User: The target is a lytic transglycosylase from Pseudomonadota, an enzyme that cuts the peptidoglycan of bacterial cell walls. The chain shown may be only one of its domains. The binder is a 75-residue miniprotein.
Target sequence: MVSGLTAALLTCVLRAGDAMQVPPQLLISVMSVEGGAIGTVAHNRNATEDLGLMQINTGAWLDLVAQAQFGGNQRDAYVRLRDDGCYNIEVGAWILSRAIASEGGDVWAGVGRYHSNTPALKRGYAIKVKEAYERLFSRPG
Starting binder: MTEEEKEEKLEEAKEEFEEELESSDPDTSREVLLEKIIEFVEKLVESFGGASPENFPYYFRFVSRLLELRDEKLA

Predicted structure:
């Protein structure tokens, strides 16, 4: 079960995955592991937050998103990332696409980089997402 | 709707999409095929009576299969 995913959001996943050339199944698997939903805010020890379905980190991404699409207005970017499920998915897909590209196209290394550049955390996260992928998309039985 | 009826509808929808691909222009773009996949997903969701969480395993299988078929068409 992927908490917080609706049929309408599934359409957004398909569009975002296609636009960013990231498999939609991979996006769903990341969402399953992150456990986020529209409006979800997780607070980090370093005073940053993780927002929404894809748990997008404000420290890493808020300023870039604000400058690129909100004229520098961080408040508007924050609210949009937190509360707009489709926008959150689009930005998350872009981040994952960048992470995969940074790993030379290695999908699972890129998935790990989405979470962390610390090698043990990177490998651990990739294992969790791969396990979710297999559970969600392997045929039963 | 029984699990058997859901499986039948999923298979019927898949076969219909396969026929759509076979009849499509050889130069059909990736974007056009994505829109058709979305249309078929929306129709399947409606035929299942909406987005009940119990139906998402069927939707995930369907999405994955249709994406595979598109990739084969575009290869």
């Amino acid at each position: 079960m992927v908490s917080g995913l609706t049929a309408a959001l599934l359409t957004c996943v398909l569009r975002a995955g296609d636009a960013m050339q990231v498999p939609p199944q991979l996006l769903i698997s990341v969402m399953s592991v992150e456990g986020g939903a529209i409006g979800t805010v997780a607070h980090n020890r370093n005073a940053t937050e993780d927002l929404g379905l894809m748990q997008i980190n404000t420290g890493a991404w808020l300023d870039l998103v604000a400058q690129a699409q909100f004229g520098g207005n961080q408040r508007d970017a924050y609210v949009r990332l937190r509360d707009d499920g489709c926008y959150n998915i689009e930005v998350g897909a872009w981040i994952l696409s960048r992470a995969i590209a940074s790993e030379g196209g290695d999908v699972w290394a890129g998935v790990g980089r989405y979470h962390s550049n610390t090698p043990a955390l990177k490998r651990g996260y990739a294992i969790k997402v791969k396990e979710a992928y297999e559970r969600l998309f392997s045929r039963p039985g | 709707m029984t699990e058997e009826e859901k499986e039948e509808k999923l298979e019927e929808a898949k076969e219909e999409f396969e026929e759509e691909l076979e009849s499509s222009d050889p130069d059909t773009s990736r974007e056009v095929l994505l829109e058709k996949i979305i249309e078929f997903v929306e129709k399947l969701v409606e035929s299942f009576g909406g987005a009940s969480p119990e139906n998402f395993p069927y939707y995930f299988r369907f999405v994955s299969r249709l994406l595979e078929l598109r990739d084969e068409k575009l290869a």
What does the binding site offer?

Expert: It is mostly greasy. Target Met1, Val2, Leu5, Ala7, Leu10, Leu14, Ile28, Leu136 and Phe137 supply apolar surface, while Arg15 and Asp18 add one charge of each sign. The binder meets it mainly with helices 2 and 3 and the loop between them. Everything here, poses and outcomes alike, is computed, with binding judged from a model's interface score and not from any experiment.

User: Start with Glu35 on binder helix 2, which forms a salt bridge with target Arg15. What's the likely effect of E35W?

Expert: Likely a loss in binding, and a large one, so the starting design stays the reference. The model finds no pose it trusts for Trp35. A plausible reason is that tryptophan has no charge to pair with Arg15.

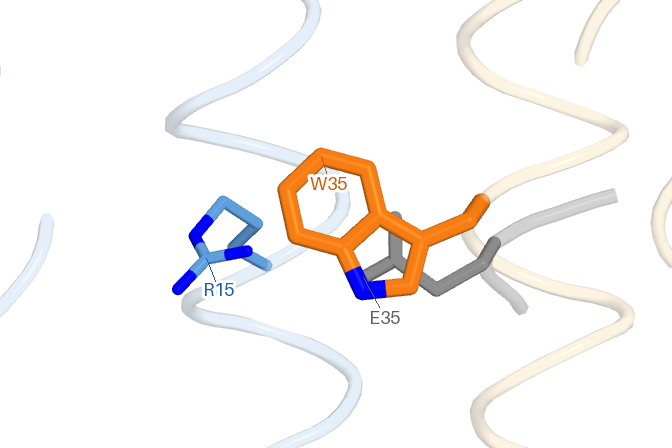
Close-up of E35W near target Arg15, with the old side chain in gray, the new one in orange and the target in blue. These views use one predicted model apiece and draw its polar contacts as dashes; a bond that most other predictions lack is treated as absent in the text.

User: Next, E42K/Y59R. Glu42 on helix 2 only grazes target Thr11, and Tyr59 on helix 3 only grazes Leu10. Does this pair make a better binder?

Expert: No, a much worse one by prediction, and the reference is unchanged. Lys42 still just grazes Thr11, while Arg59 now rests against Leu10. The binder shifts, and Val63 loses its contact with target Leu14. Placing a positive charge against apolar Leu10 may be unhelpful, but the two mutations can't be separated.

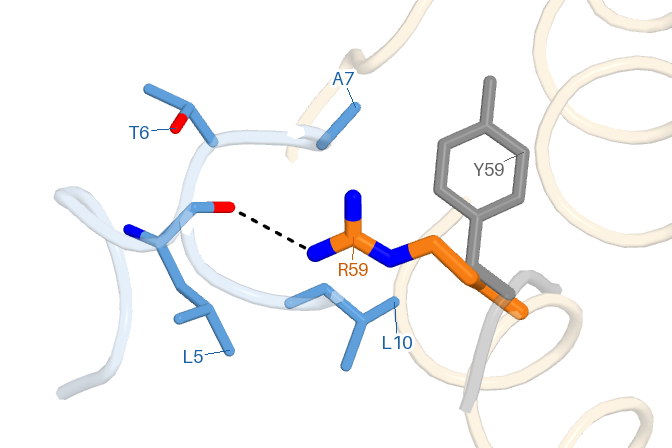
Close-up of Y59R, with target Leu5, Thr6, Ala7 and Leu10.

User: Ala51 sits in the loop between helices 2 and 3 and touches target Ala7. How would you describe the impact of A51L on binding?

Expert: Positive, most likely, and large. This candidate becomes the reference. Leu51 packs against target Leu5 and Thr6, and Glu42 gains a hydrogen bond to Thr11. The likely reason is size: leucine can bury more apolar surface than alanine.

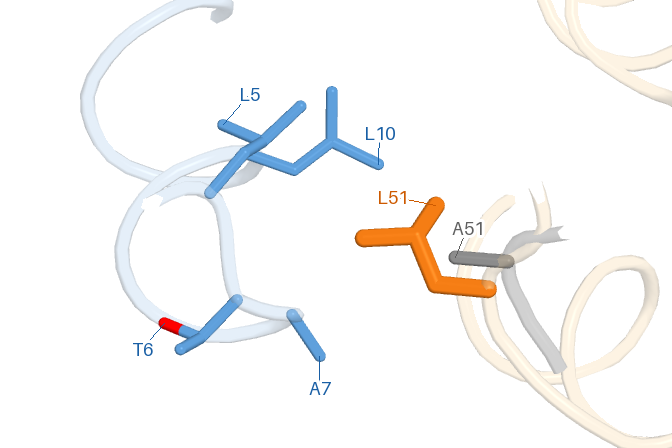
Close-up of A51L, with target Leu5, Thr6, Ala7 and Leu10.

User: Now L34R/F48L/F56Q. Leu34 on helix 2 packs on target Arg15 and Asp18, Phe48 has no steady contact, and Phe56 on helix 3 covers Leu5, Leu136 and Phe137. True or false: relative to the reference, this candidate would favor binding.

Expert: False; it is predicted to disfavor binding, so it is dropped. Arg34 pairs with Asp18 but also brings its positive charge close to Arg15, which may offset the benefit. Gln56 moves to Met1 and Val2 and hydrogen-bonds to the backbone of Val2. The pose shifts, and Glu42 loses its bond to Thr11. Which mutation does the harm is unclear.

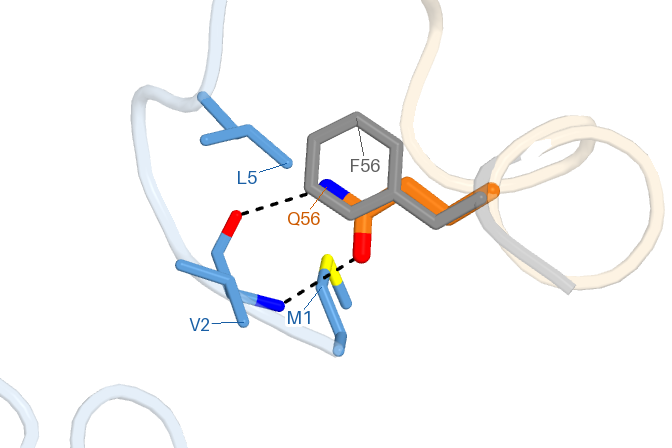
Close-up of F56Q, with target Met1, Val2 and Leu5.

User: L34I/I38V is gentler. Leu34 still packs on target Arg15 and Asp18, and Ile38, one turn along helix 2, packs on Thr11, Leu14 and Arg15. Could it weaken the interaction?

Expert: Yes, it likely weakens it, and the reference stands. Ile34 keeps Asp18 but loses Arg15, whereas Val38 holds all three of its contacts. Glu42 also gives up its hydrogen bond to Thr11. Isoleucine's different shape may suit position 34 less well, though this pair alone can't prove it.

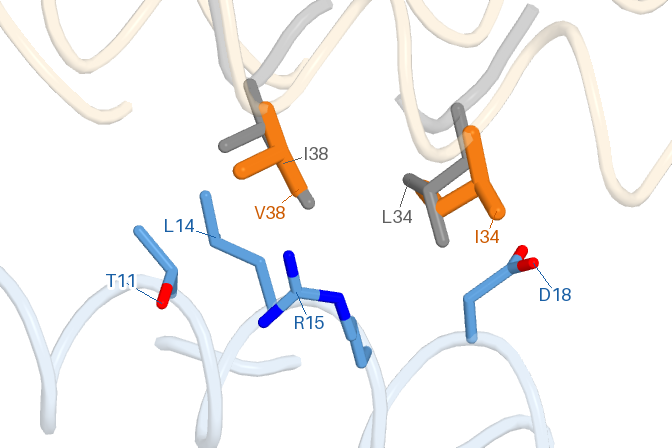
Close-up of L34I and I38V, with target Thr11, Leu14, Arg15 and Asp18.

User: On helix 3, Pro57 packs on target Phe137, Ser138, Arg139 and Pro140, and Phe60 on Leu10, Pro24, Gln25, Ile28 and Phe137. What's the likely effect of P57E/F60W?

Expert: Likely a loss in binding, a large one, so neither mutation is kept. Glu57 merely brushes Pro140, and Trp60 no longer packs on Leu10 or Ile28. The bulkier ring may fit less well among these residues, but the lost proline contacts could matter just as much.

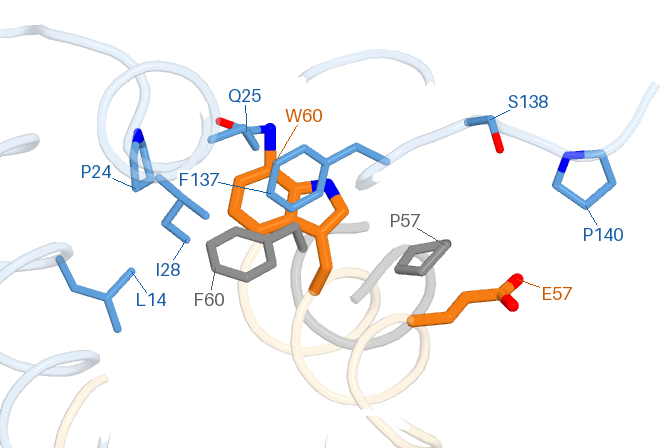
Close-up of P57E and F60W, with target Leu14, Pro24, Gln25, Ile28, Phe137, Ser138 and Pro140.

User: Take I38V alone, then. Ile38 packs on target Thr11, Leu14 and Arg15. Does it make this binder a better binder?

Expert: No, it's predicted to be no different, and the reference keeps Ile38. Val38 still packs on Thr11 and Leu14 but drops Arg15. Both side chains are apolar and branched, which probably explains the tolerance. It also suggests that L34I caused most of the earlier pair's loss.

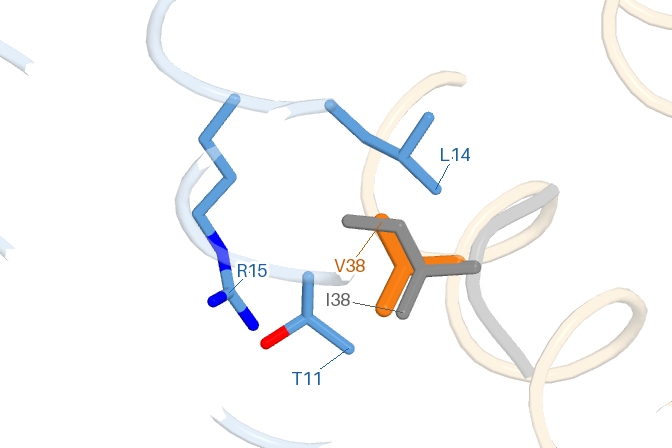
Close-up of I38V, with target Thr11, Leu14 and Arg15.

User: Then L34E/V41T/L51I. Leu34 packs on target Arg15 and Asp18, Val41 on helix 2 lightly meets Leu10 and Leu14, and loop Leu51 packs on Leu5 and Thr6. How would you describe the impact on binding?

Expert: Negative, most likely, and strongly so; the reference is unchanged. The model can't settle on a trustworthy pose, so there are no new contacts to read. Glu34 would bring a negative charge near Asp18, a possible source of repulsion, but three mutations changed together and the blame can't be assigned.

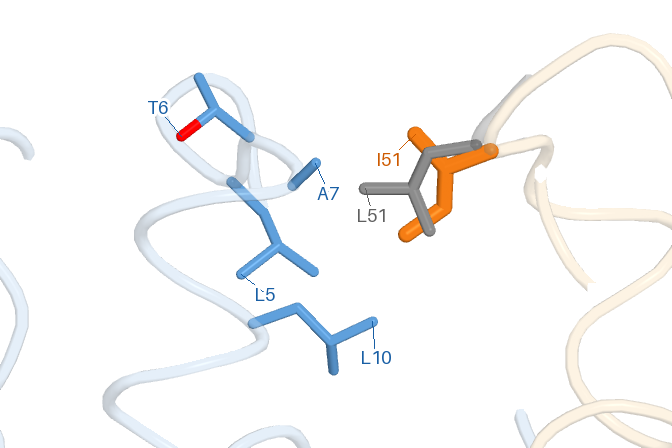
Close-up of L51I, with target Leu5, Thr6, Ala7 and Leu10.

User: Consider E35D/E42N. Glu35 has its salt bridge with target Arg15, and Glu42 its hydrogen bond to Thr11. True or false: relative to the reference, this would favor binding.

Expert: True, by prediction, and the candidate becomes the new reference. Asp35 keeps the salt bridge, as its matching charge would suggest. Asn42 loses the hydrogen bond and only skims Ala7 and Thr11, while Pro53 picks up packing on Val2. These contacts don't clearly explain the gain, nor which mutation brings it.

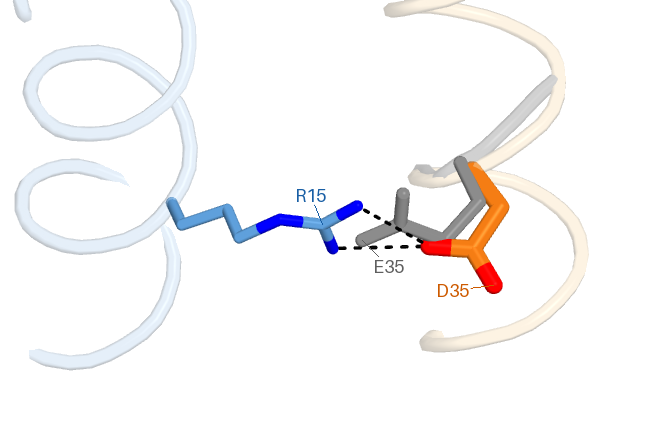
Close-up of E35D, with target Arg15.

User: Back to Leu34, packed on target Arg15 and Asp18. Could L34N weaken the interaction?

Expert: Yes, it likely weakens it, severely, and Leu34 stays. No reliable pose emerges. Since this mutation stands alone, the loss belongs to it: asparagine is smaller and polar, and probably can't replace leucine's apolar packing.

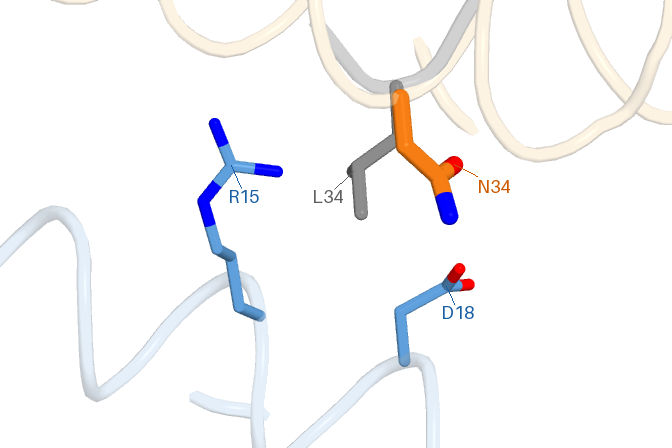
Close-up of L34N, with target Arg15 and Asp18.

User: Ser23, on helix 1, has no steady contact with the target. What's the likely effect of S23A?

Expert: Likely no real change, so the reference stays as it is. Ala23 makes no steady contact either, which fits a position away from the interface.

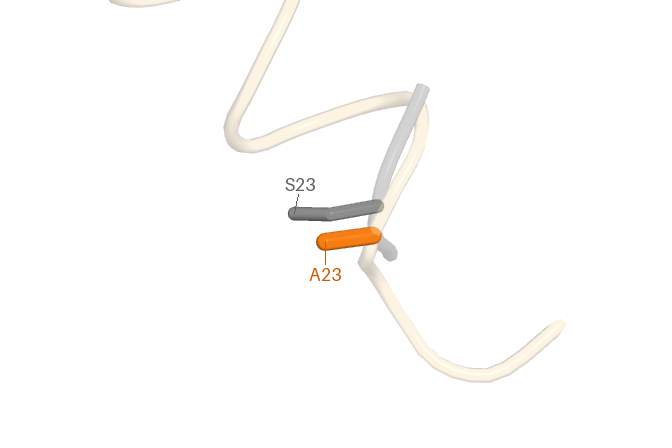
Close-up of S23A, with no target residue near enough to be drawn.

User: And I38G? Ile38 still packs on target Thr11, Leu14 and Arg15. Does removing its side chain make a better binder?

Expert: No, a far worse one by prediction, and Ile38 is retained. The model loses confidence in the pose altogether. Glycine has no side chain to pack with and tends to loosen helices; either could be the cause.

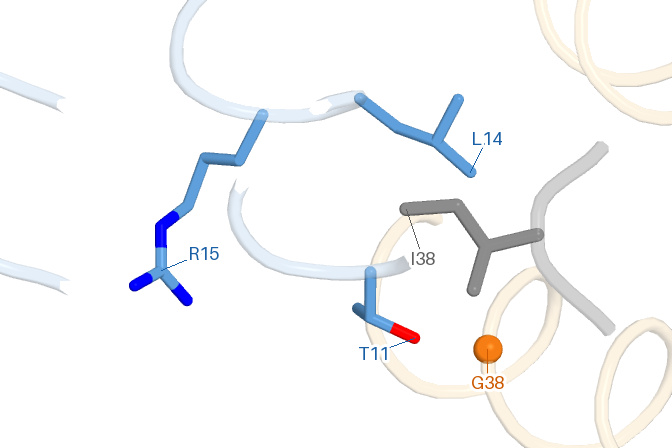
Close-up of I38G, with target Thr11, Leu14 and Arg15.

User: Glu18 on helix 1 has no steady target contact. How would you describe the impact of E18M on binding?

Expert: Negligible, most likely, so the reference is kept. Met18 doesn't reach the target steadily either. Pro53 loses its packing on target Val2, yet the prediction hardly moves.

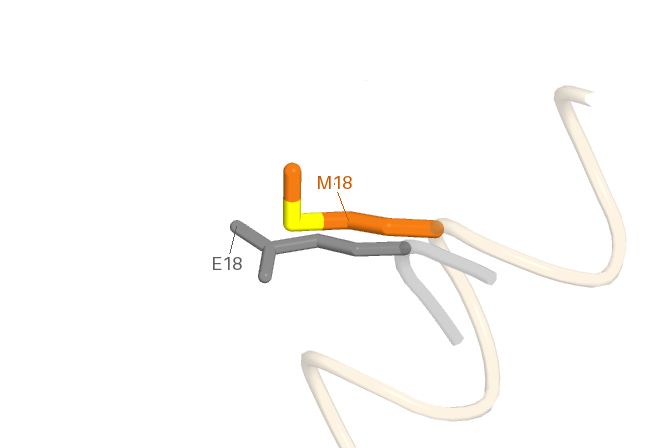
Close-up of E18M, with no target residue near enough to be drawn.

User: Now L51Y/P57V. Leu51 packs on target Leu5, Thr6 and Leu10, and Pro57 on Phe137 and Arg139. True or false: relative to the reference, this would favor binding.

Expert: False; it is predicted to disfavor binding heavily, and both old residues stay. With no dependable pose, new contacts can't be described. Tyrosine's larger, partly polar ring may not suit the place leucine fills, but P57V could share the blame.

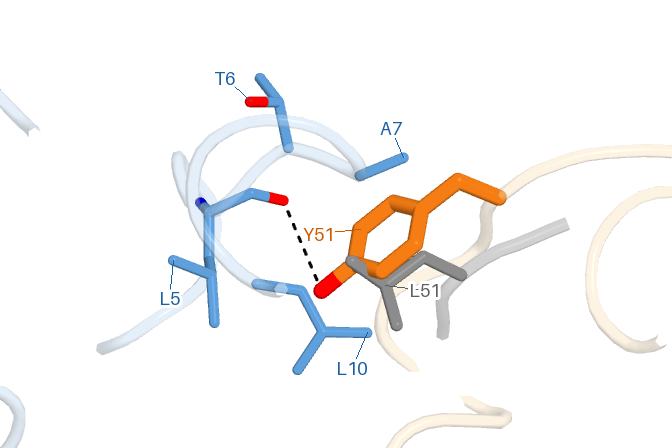
Close-up of L51Y, with target Leu5, Thr6, Ala7 and Leu10.

User: E3P/F60L touches two helices. Glu3 on helix 1 forms a salt bridge with target Arg139, and Phe60 packs on Leu10, Pro24, Gln25, Ile28 and Phe137. Could it weaken the interaction?

Expert: Yes, it likely weakens it, by a wide margin, and the reference holds. Pro3 has no steady contact, so the salt bridge is gone. Leu60 reaches only Leu136 and Phe137, and the binder shifts, with Leu51 losing Leu5. The smaller, non-aromatic side chain probably covers less, though the two effects aren't separated.

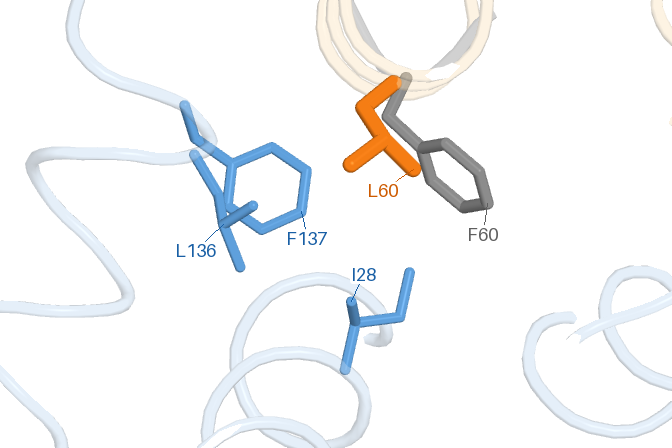
Close-up of F60L, with target Ile28, Leu136 and Phe137.

User: Last on helix 3, F56Q/Y59V/S64D. Phe56 packs on target Val2, Leu5, Ile28 and Phe137, Tyr59 has no steady contact, and Ser64 hydrogen-bonds to Gln25. What's the likely effect?

Expert: Likely a gain in binding, and the candidate becomes the reference. Gln56 packs on Met1 and Val2 and hydrogen-bonds to Val2's backbone. Val59 grazes Leu10, and Asp64 keeps the bond to Gln25 while adding packing on Phe137. The pose shifts, bringing Phe60 onto Val2 and Leu5. The new polar contact may help, but credit can't be divided among the three.

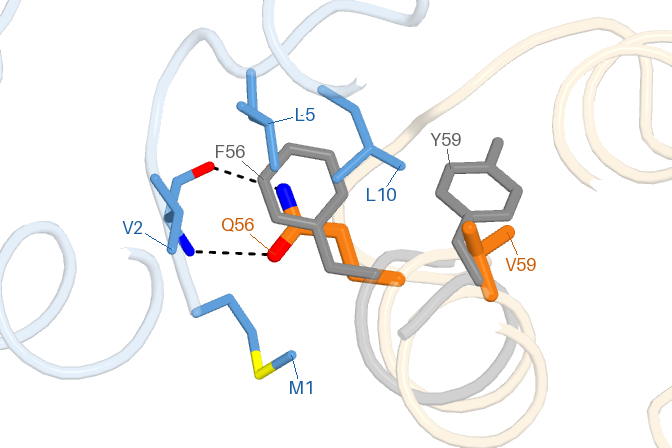
Close-up of F56Q and Y59V, with target Met1, Val2, Leu5 and Leu10.

User: Which design is best overall?

Expert: This one, predicted to bind far better than the starting design. It carries A51L, E35D/E42N and F56Q/Y59V/S64D.
Best design: MTEEEKEEKLEEAKEEFEEELESSDPDTSREVLLDKIIEFVNKLVESFGGLSPENQPYVFRFVDRLLELRDEKLA

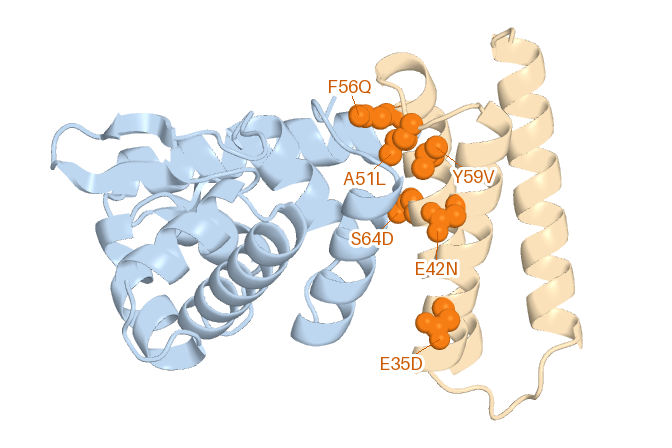
The whole complex, target in pale blue and binder in pale orange, with side chains that differ from the start shown as orange spheres.

User: So what does this target want from a binder?

Expert: The predictions favor apolar side chains matched to the greasy surface, with charges kept for Arg15 and Asp18. At binder position 34, they favor leucine: asparagine alone fails badly, and the candidates carrying isoleucine, arginine or glutamate all lose. Position 38 needs a branched apolar side chain; isoleucine and valine look equivalent, while glycine is ruinous.

Loop position 51 favors leucine over alanine, to cover Leu5 and Thr6. Isoleucine and tyrosine appear there only in losing combinations, so their own effects remain open. The same doubt applies to tryptophan and leucine at position 60, where phenylalanine spans the apolar patch.

Position 35 wants an acid facing Arg15: aspartate and glutamate both make the salt bridge, and tryptophan is strongly disfavored. Arg30 and Arg70 pair with Asp18 in the best design, but neither is tested by mutation. Glutamine at 56 appears in one losing and one winning combination, so its value depends on context or on its companions. Positions 18 and 23, away from the interface, tolerate the single changes tried.